# Designing a minibinder for a cupin domain protein

The target is a cupin domain-containing protein from Actinomycetota.

Target sequence: MEHLPAEDLRWEAAPRAHFTGRVWLASLGVMPDEAGLTALAVHFEPGARTGWHHHPEGQILYVVAGTGIVADRDGRRIVAGPGDVVRTPPGVVHWHGATPEGPMTHLSLTTGGPTEWTGEPVTDADYRGGEIPPR

Starting binder sequence: SYIDDKYIITLEADDYKDDDGEVIGKKVYFKIRDKEGNFLTQSLMAVDDDGEVVGMLIGQQILPNPLSYEEVKKLLEKYKPEIIKFAKQ

Modelled complex:
Amino acid sequence: MEHLPAEDLRWEAAPRAHFTGRVWLASLGVMPDEAGLTALAVHFEPGARTGWHHHPEGQILYVVAGTGIVADRDGRRIVAGPGDVVRTPPGVVHWHGATPEGPMTHLSLTTGGPTEWTGEPVTDADYRGGEIPPR
Amino acid sequence: SYIDDKYIITLEADDYKDDDGEVIGKKVYFKIRDKEGNFLTQSLMAVDDDGEVVGMLIGQQILPNPLSYEEVKKLLEKYKPEIIKFAKQ
């Protein structure tokens, strides 16, 4: 049984190739069995976001603090606050990050191997994308 | 340790690495406690080998953080010279 106090968390810079702006990753653990559950804390400074990516077995995002944006290629855009859960299905290409106004921290839960990055950054135009107004 | 009017601040460092795993500086953790010694939050500054601040995490948010983003940001700016000095030792 292991205890990692919050004051002992260690943060690694997210790879510049796959993120826009400043993003920090902290490993919360990997369950080493066949499921291979990976748990991360991911901290986005204001305006920071992932590149376009998917997870082979999907991804669960739990927003701990701040306001997050999650969007896919089909124009769906979710604004998520603390306590919200966003689930991305296997193979669905998406991005997520903080708003321009403030930071965002979420947990990321995945299985089935590493993130599959498209190699495309999320442009400022994509980042600012608007929702279609309701009627 | 540094003692502010409201806070006790401690510094720790580990290696800051580029995408290839090469050490290119230090991550300096800036730990903030109240005067009773209770942990409030931590931040970090990444300082490269030239002494330039190349990244920050302003107030980690895994648990409720009683300090605002702006309060932590002000503390980091106040102690930036000490953080850079610590990174170079």

All structures and binding outcomes here are computed predictions, not laboratory measurements.

## The binder's sheet and the target's N-terminal region

How does affinity change with the binder substitutions Glu12→Leu and Leu44→Trp?

Prediction: Computed affinity falls. In the parent sequence, Glu12 forms a salt bridge with target Arg10, and Leu44 rests against target Trp11 and Trp24. The new design cannot be placed reliably, so lost charge and crowding are only possible causes.

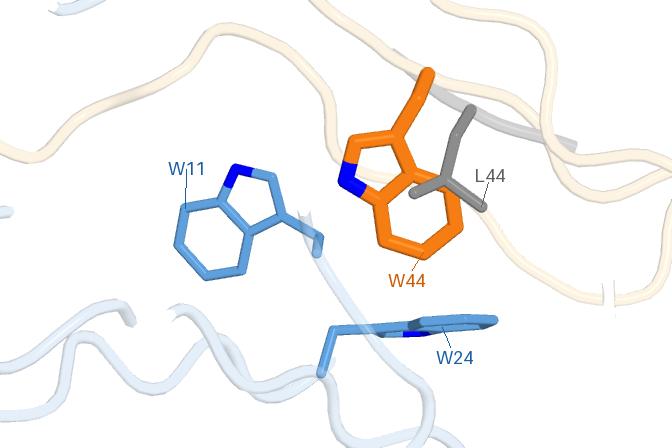
Leu44→Trp beside target Trp11 and Trp24, with the old side chain gray, the new one orange and target residues blue. Throughout, dashed lines are the polar contacts of just the one model drawn; the text goes by what most predictions agree on, which may be fewer bonds.

Does Tyr16→Phe, in the binder's first strand, give the target a stronger partner?

Prediction: Yes, a stronger one in the model. Tyrosine only grazes target Ala13, Arg22 and Trp24, whereas phenylalanine settles against Trp24, as does binder Ala46. Removing the hydroxyl probably suits this nonpolar patch, despite some lost contacts with target Glu45 and Pro46. Phe16 joins the parent sequence.

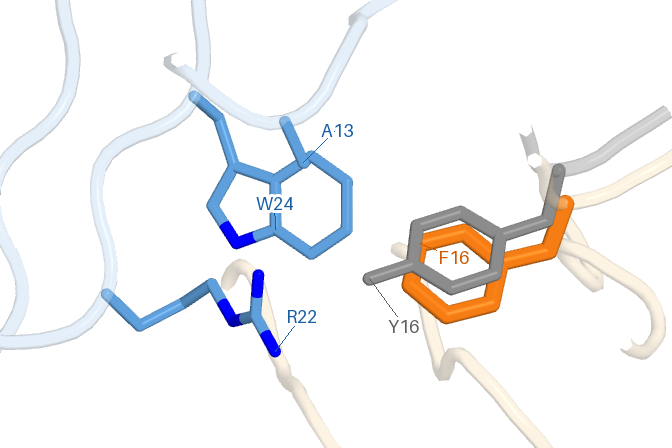
Tyr16→Phe with target Ala13, Arg22 and Trp24.

Would you expect Phe39→Trp with Gln42→Phe to loosen or tighten the binder's hold?

Prediction: The modelled hold loosens sharply. Trp39 touches target Ala6 and Glu7, as phenylalanine did. Position 42 trades a hydrogen bond to target Leu9's backbone for contact with Trp11, while binder Gln60 loses both Ala6 and Trp11. The new ring may displace Gln60, though neither substitution is tested alone.

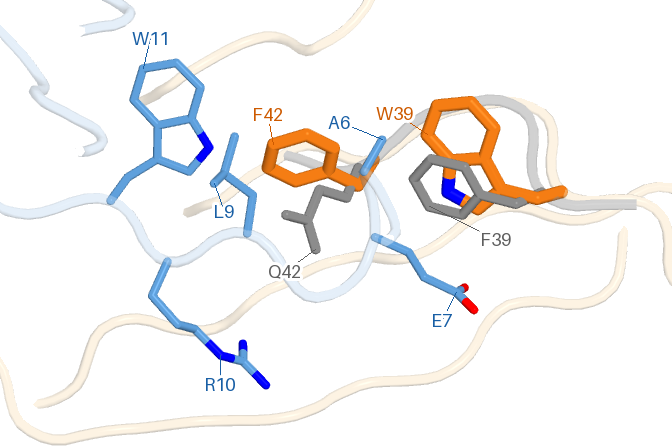
Gln42→Phe and Phe39→Trp with target Ala6, Glu7, Leu9, Arg10 and Trp11.

Does combining Phe16→Val and Lys31→Phe help or hurt?

Prediction: It hurts computed binding badly. The design removes the ring against target Trp24 and a lysine that sits near Arg10 and hydrogen-bonds to Glu7's backbone. No dependable bound structure emerges, and either loss could be responsible.

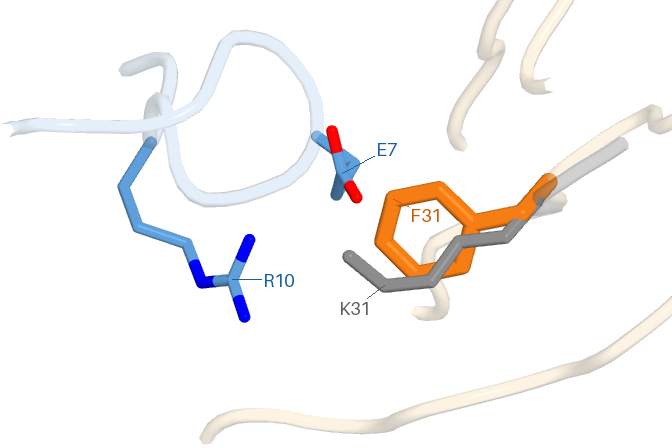
Lys31→Phe with target Glu7 and Arg10.

## The binder's fourth strand, loops and helix

Up, down or flat: where does Met56→Lys send binding?

Prediction: Modelled binding goes down. Both residues, in the binder's fourth strand, make the same backbone hydrogen bond to target Trp24, so the contacts do not explain the drop.

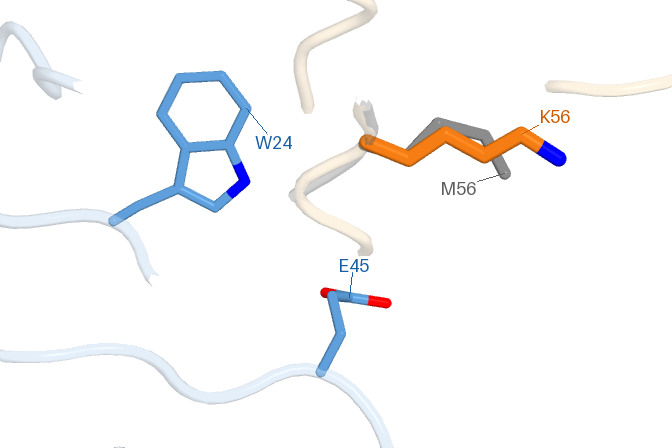
Met56→Lys with target Trp24 and Glu45.

What would you expect from the loop substitutions Phe39→Lys and Ile62→Leu?

Prediction: Expect much stronger binding. Lys39 gives up target Ala6 but forms a salt bridge with Glu7, replacing the one from binder Arg33. Binder Gln42 shifts its hydrogen bond from target Leu9 to Glu7's backbone. Position 62 keeps Trp11 and exchanges Leu9 for Val64 and Thr105. Charge pairing and a better nonpolar fit may both contribute, and both substitutions enter the parent sequence.

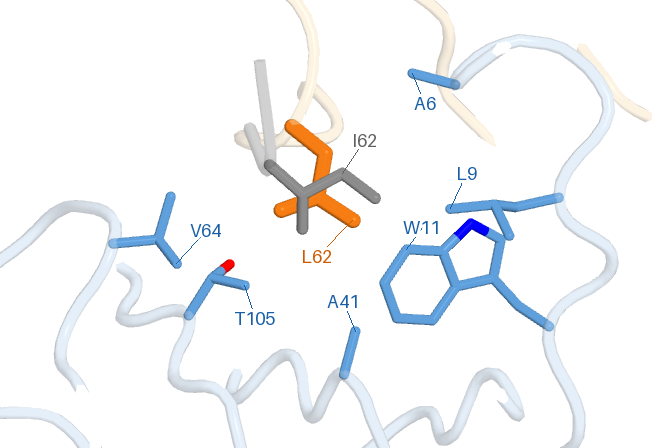
Ile62→Leu among target Leu9, Trp11, Val64 and Thr105.

What happens to affinity with Leu62→Tyr and Tyr69→Arg?

Prediction: Computed affinity falls. Tyr62 adds target Ala6 and Leu9 to its contacts, and Arg69, on the helix, turns a hydrogen bond with target Glu45 into a salt bridge. However, binder Gln61 loses its contact with target Met104 and its bond to Thr105's backbone. The larger ring may push the loop out of position, though the arginine could also be responsible.

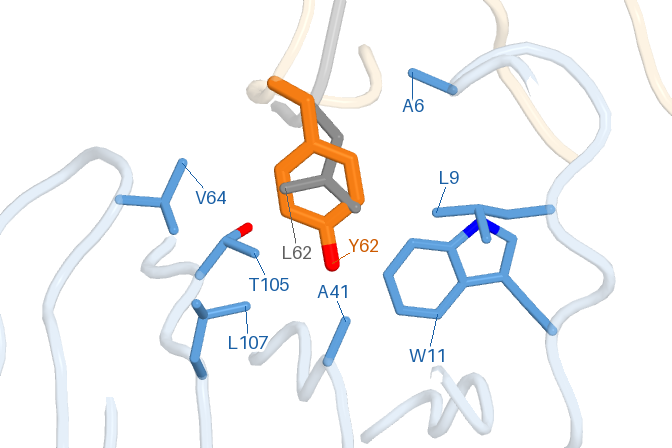
Leu62→Tyr among target Ala6, Leu9, Trp11, Val64 and Thr105.

Does Lys88→Leu make the binder a stronger partner than the parent sequence?

Prediction: No, a weaker one in the model. Neither residue at this end of the helix touches the target consistently. Binder Gln60 loses its bond to target Trp11 and Gln61 loses Met104, so the effect is presumably indirect.

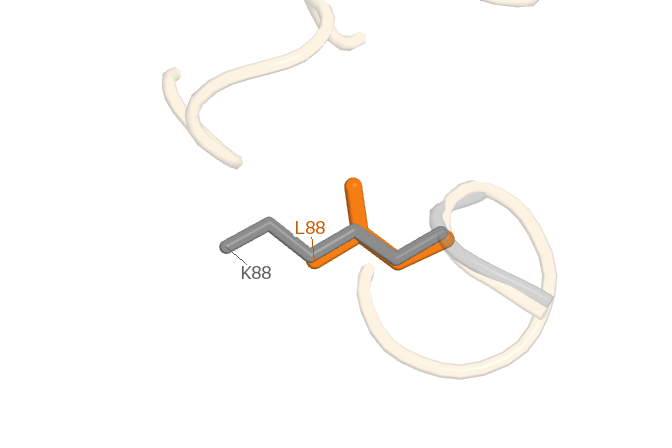
Lys88→Leu, with no target residue close enough to draw.

Would you expect Lys39→Phe to loosen or tighten the hold?

Prediction: The computed hold loosens greatly. Phenylalanine regains target Ala6 but cannot form a salt bridge with Glu7, and binder Arg33 and Gln42 return to their earlier partners. Because Leu62 stays, this reversal isolates Lys39 as a major contributor, probably through its charge.

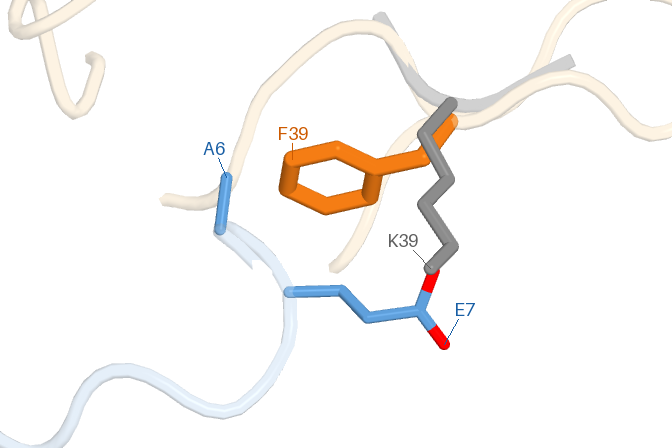
Lys39→Phe with target Ala6 and Glu7, the old binder overlaid on the new pose.

Does Leu63→Asn help or hurt?

Prediction: It hurts modelled binding considerably. This loop leucine leans on target Ala6, while the polar asparagine makes no lasting contact. Binder Gln60 also lets go of Ala6 and Trp11, suggesting that leucine steadies the surrounding loop.

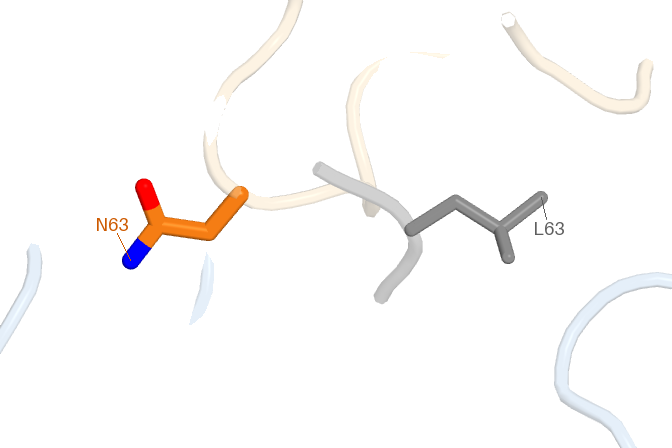
Leu63→Asn, with the old binder overlaid on the new pose and no target residue close enough to draw.

Is binding up, down or flat with Gln60→Glu?

Prediction: Computed binding is far down. Glutamate still touches target Trp11 but loses the hydrogen bonds to it and to Ala6's backbone. Although similar in shape, it lacks glutamine's donor group and probably pays a price for burying a charge.

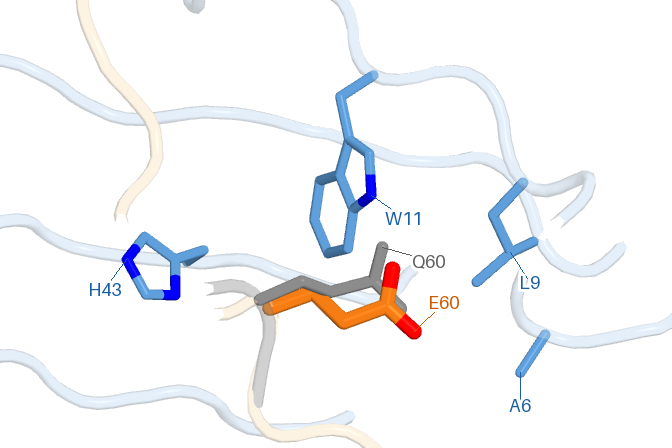
Gln60→Glu with target Ala6, Leu9, Trp11 and His43.

What would you expect if Met56→Glu were applied?

Prediction: Expect roughly unchanged binding. The backbone bond to target Trp24 persists, although binder Phe16 loses Trp24 and Gln60 loses its bond to Trp11. Since lysine fares worse here, the position may tolerate negative charge better than positive. The parent sequence keeps methionine.

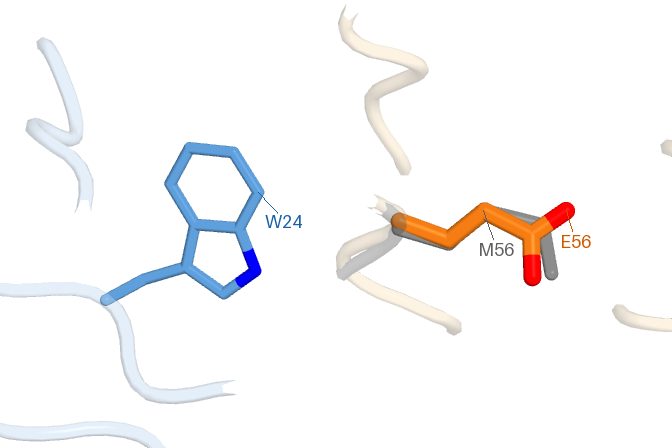
Met56→Glu beside target Trp24.

## Around the target's Trp11 and Trp24

How does affinity respond to Gly55→Trp with Ile58→Asn?

Prediction: Computed affinity falls steeply. Where glycine barely reaches target Arg22 and Trp24, tryptophan presses against both, plus Ala13 and Arg16. Binder Phe16 loses Trp24, perhaps crowded out, and Gln60 loses its hydrogen bonds. Asn58 also gives up isoleucine's close contact and backbone bond with target Glu45, so either substitution could be responsible.

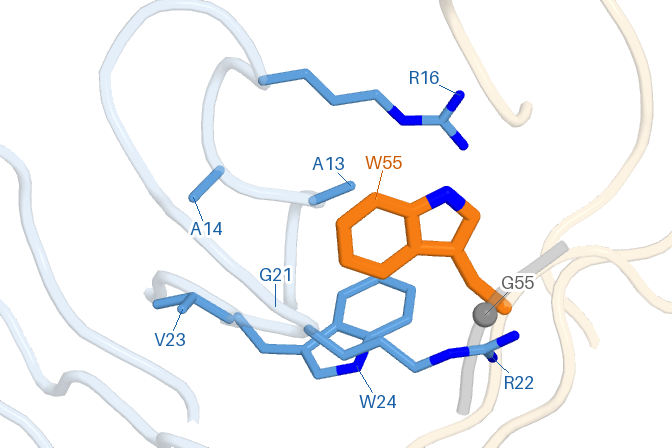
Gly55→Trp with target Ala13, Arg16, Arg22 and Trp24.

Does Leu44→Ser, in the third strand, give the target a stronger partner?

Prediction: No, a much weaker one in the model. Leucine lies against both target tryptophans, whereas serine only brushes Trp24. The small polar side chain probably leaves a gap between nonpolar surfaces.

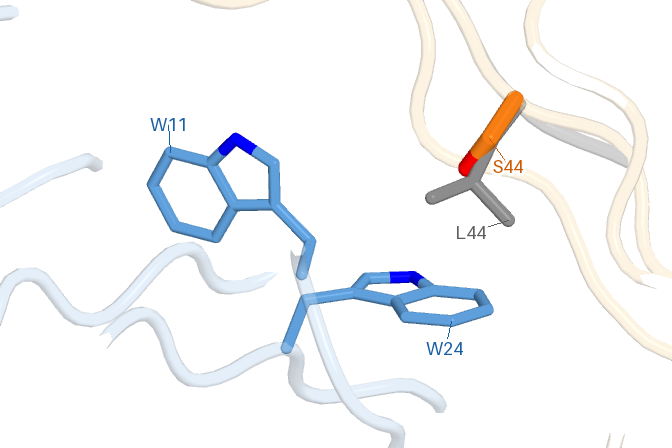
Leu44→Ser with target Trp11 and Trp24.

Would you expect Leu57→Glu to loosen or tighten the hold?

Prediction: The modelled hold loosens markedly. Leucine touches target Trp11, Trp24 and His43. Glutamate loses Trp11, and neighboring binder Ile58 detaches from target Glu45. A carboxylate probably fits poorly among aromatic rings and near another acid.

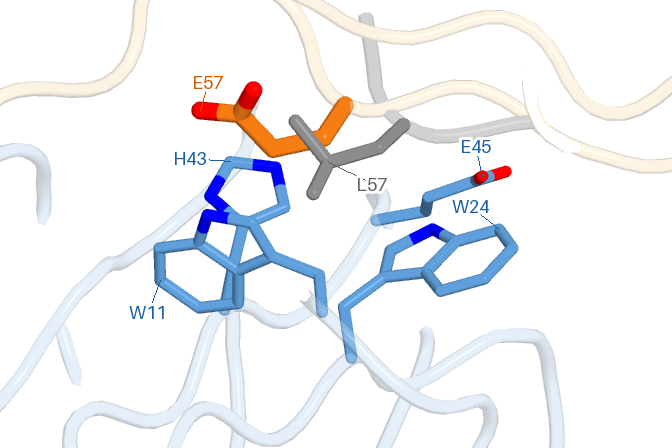
Leu57→Glu with target Trp11, Trp24, His43 and Glu45.

Does Lys27→Arg together with Leu57→Phe help or hurt?

Prediction: It hurts computed binding severely. Arg27 keeps lysine's bond to target Trp11's backbone and its salt bridge with Glu12, and Phe57 keeps leucine's partners. However, binder Gln60 loses its bond to Trp11, and Gln61 loses target Pro103 and Met104. Extra bulk at either position may shift the fit.

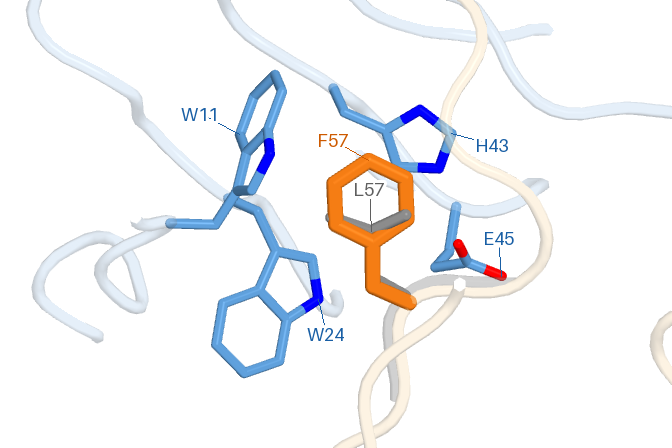
Leu57→Phe with target Trp11, Trp24, His43 and Glu45.

Up, down or flat: how does Tyr29→Arg affect binding?

Prediction: Modelled binding drops a long way. This second-strand tyrosine hydrogen-bonds to target Trp11's backbone, while arginine merely skims target Glu7, Asp8 and Leu9. Binder Asp14 also loses its salt bridge with target Arg10, possibly because the added charge disturbs that pairing.

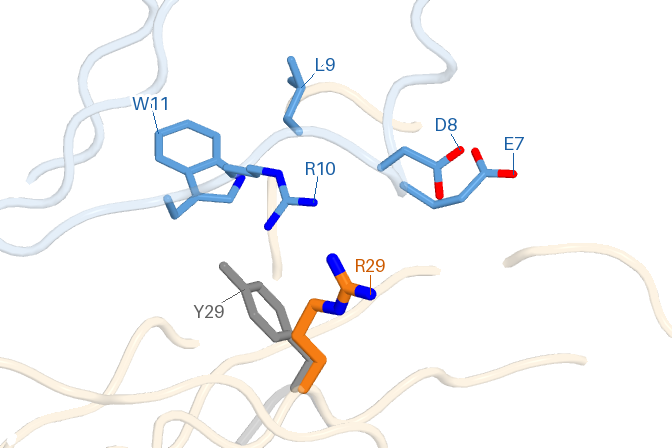
Tyr29→Arg beside the target segment from Glu7 to Trp11.

## The interface as a whole

The best design carries Tyr16→Phe, Phe39→Lys and Ile62→Leu. Its interface is modelled with confidence, and it is predicted to bind much better than the starting binder.

Final binder sequence: SYIDDKYIITLEADDFKDDDGEVIGKKVYFKIRDKEGNKLTQSLMAVDDDGEVVGMLIGQQLLPNPLSYEEVKKLLEKYKPEIIKFAKQ

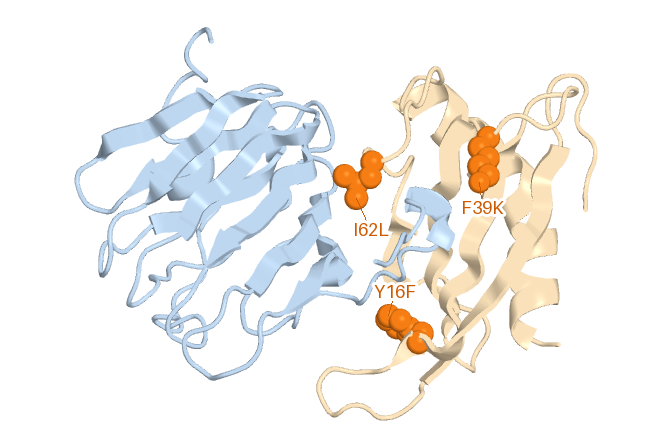
The final complex, with the target pale blue, the binder pale orange and side chains that differ from the start as orange spheres.

What does this target want from a binder?

The predictions favor snug nonpolar side chains around target Trp11 and Trp24: phenylalanine at binder position 16 and leucine at 44, 57 and 62, with Leu63 against target Ala6. They also favor lysine at 39 to pair with target Glu7, glutamine at 60 to bond with Ala6 and Trp11, and tyrosine at 29 to reach Trp11's backbone. Backbone bonds from binder positions 54, 56 and 58 hold target Arg22, Trp24 and Glu45, while binder Gln61 covers target Pro103 to Thr105.

The predictions disfavor serine at binder position 44, asparagine at 63, glutamate at 57 or 60, lysine at 56 and arginine at 29. Larger rings at 42, 44, 55, 57 or 62 also deserve caution, although each appears only alongside another substitution. Added contacts often come with losses in the binder's Gln60–Gln61 loop and weaker predicted binding, so a substitution is best judged across the whole interface.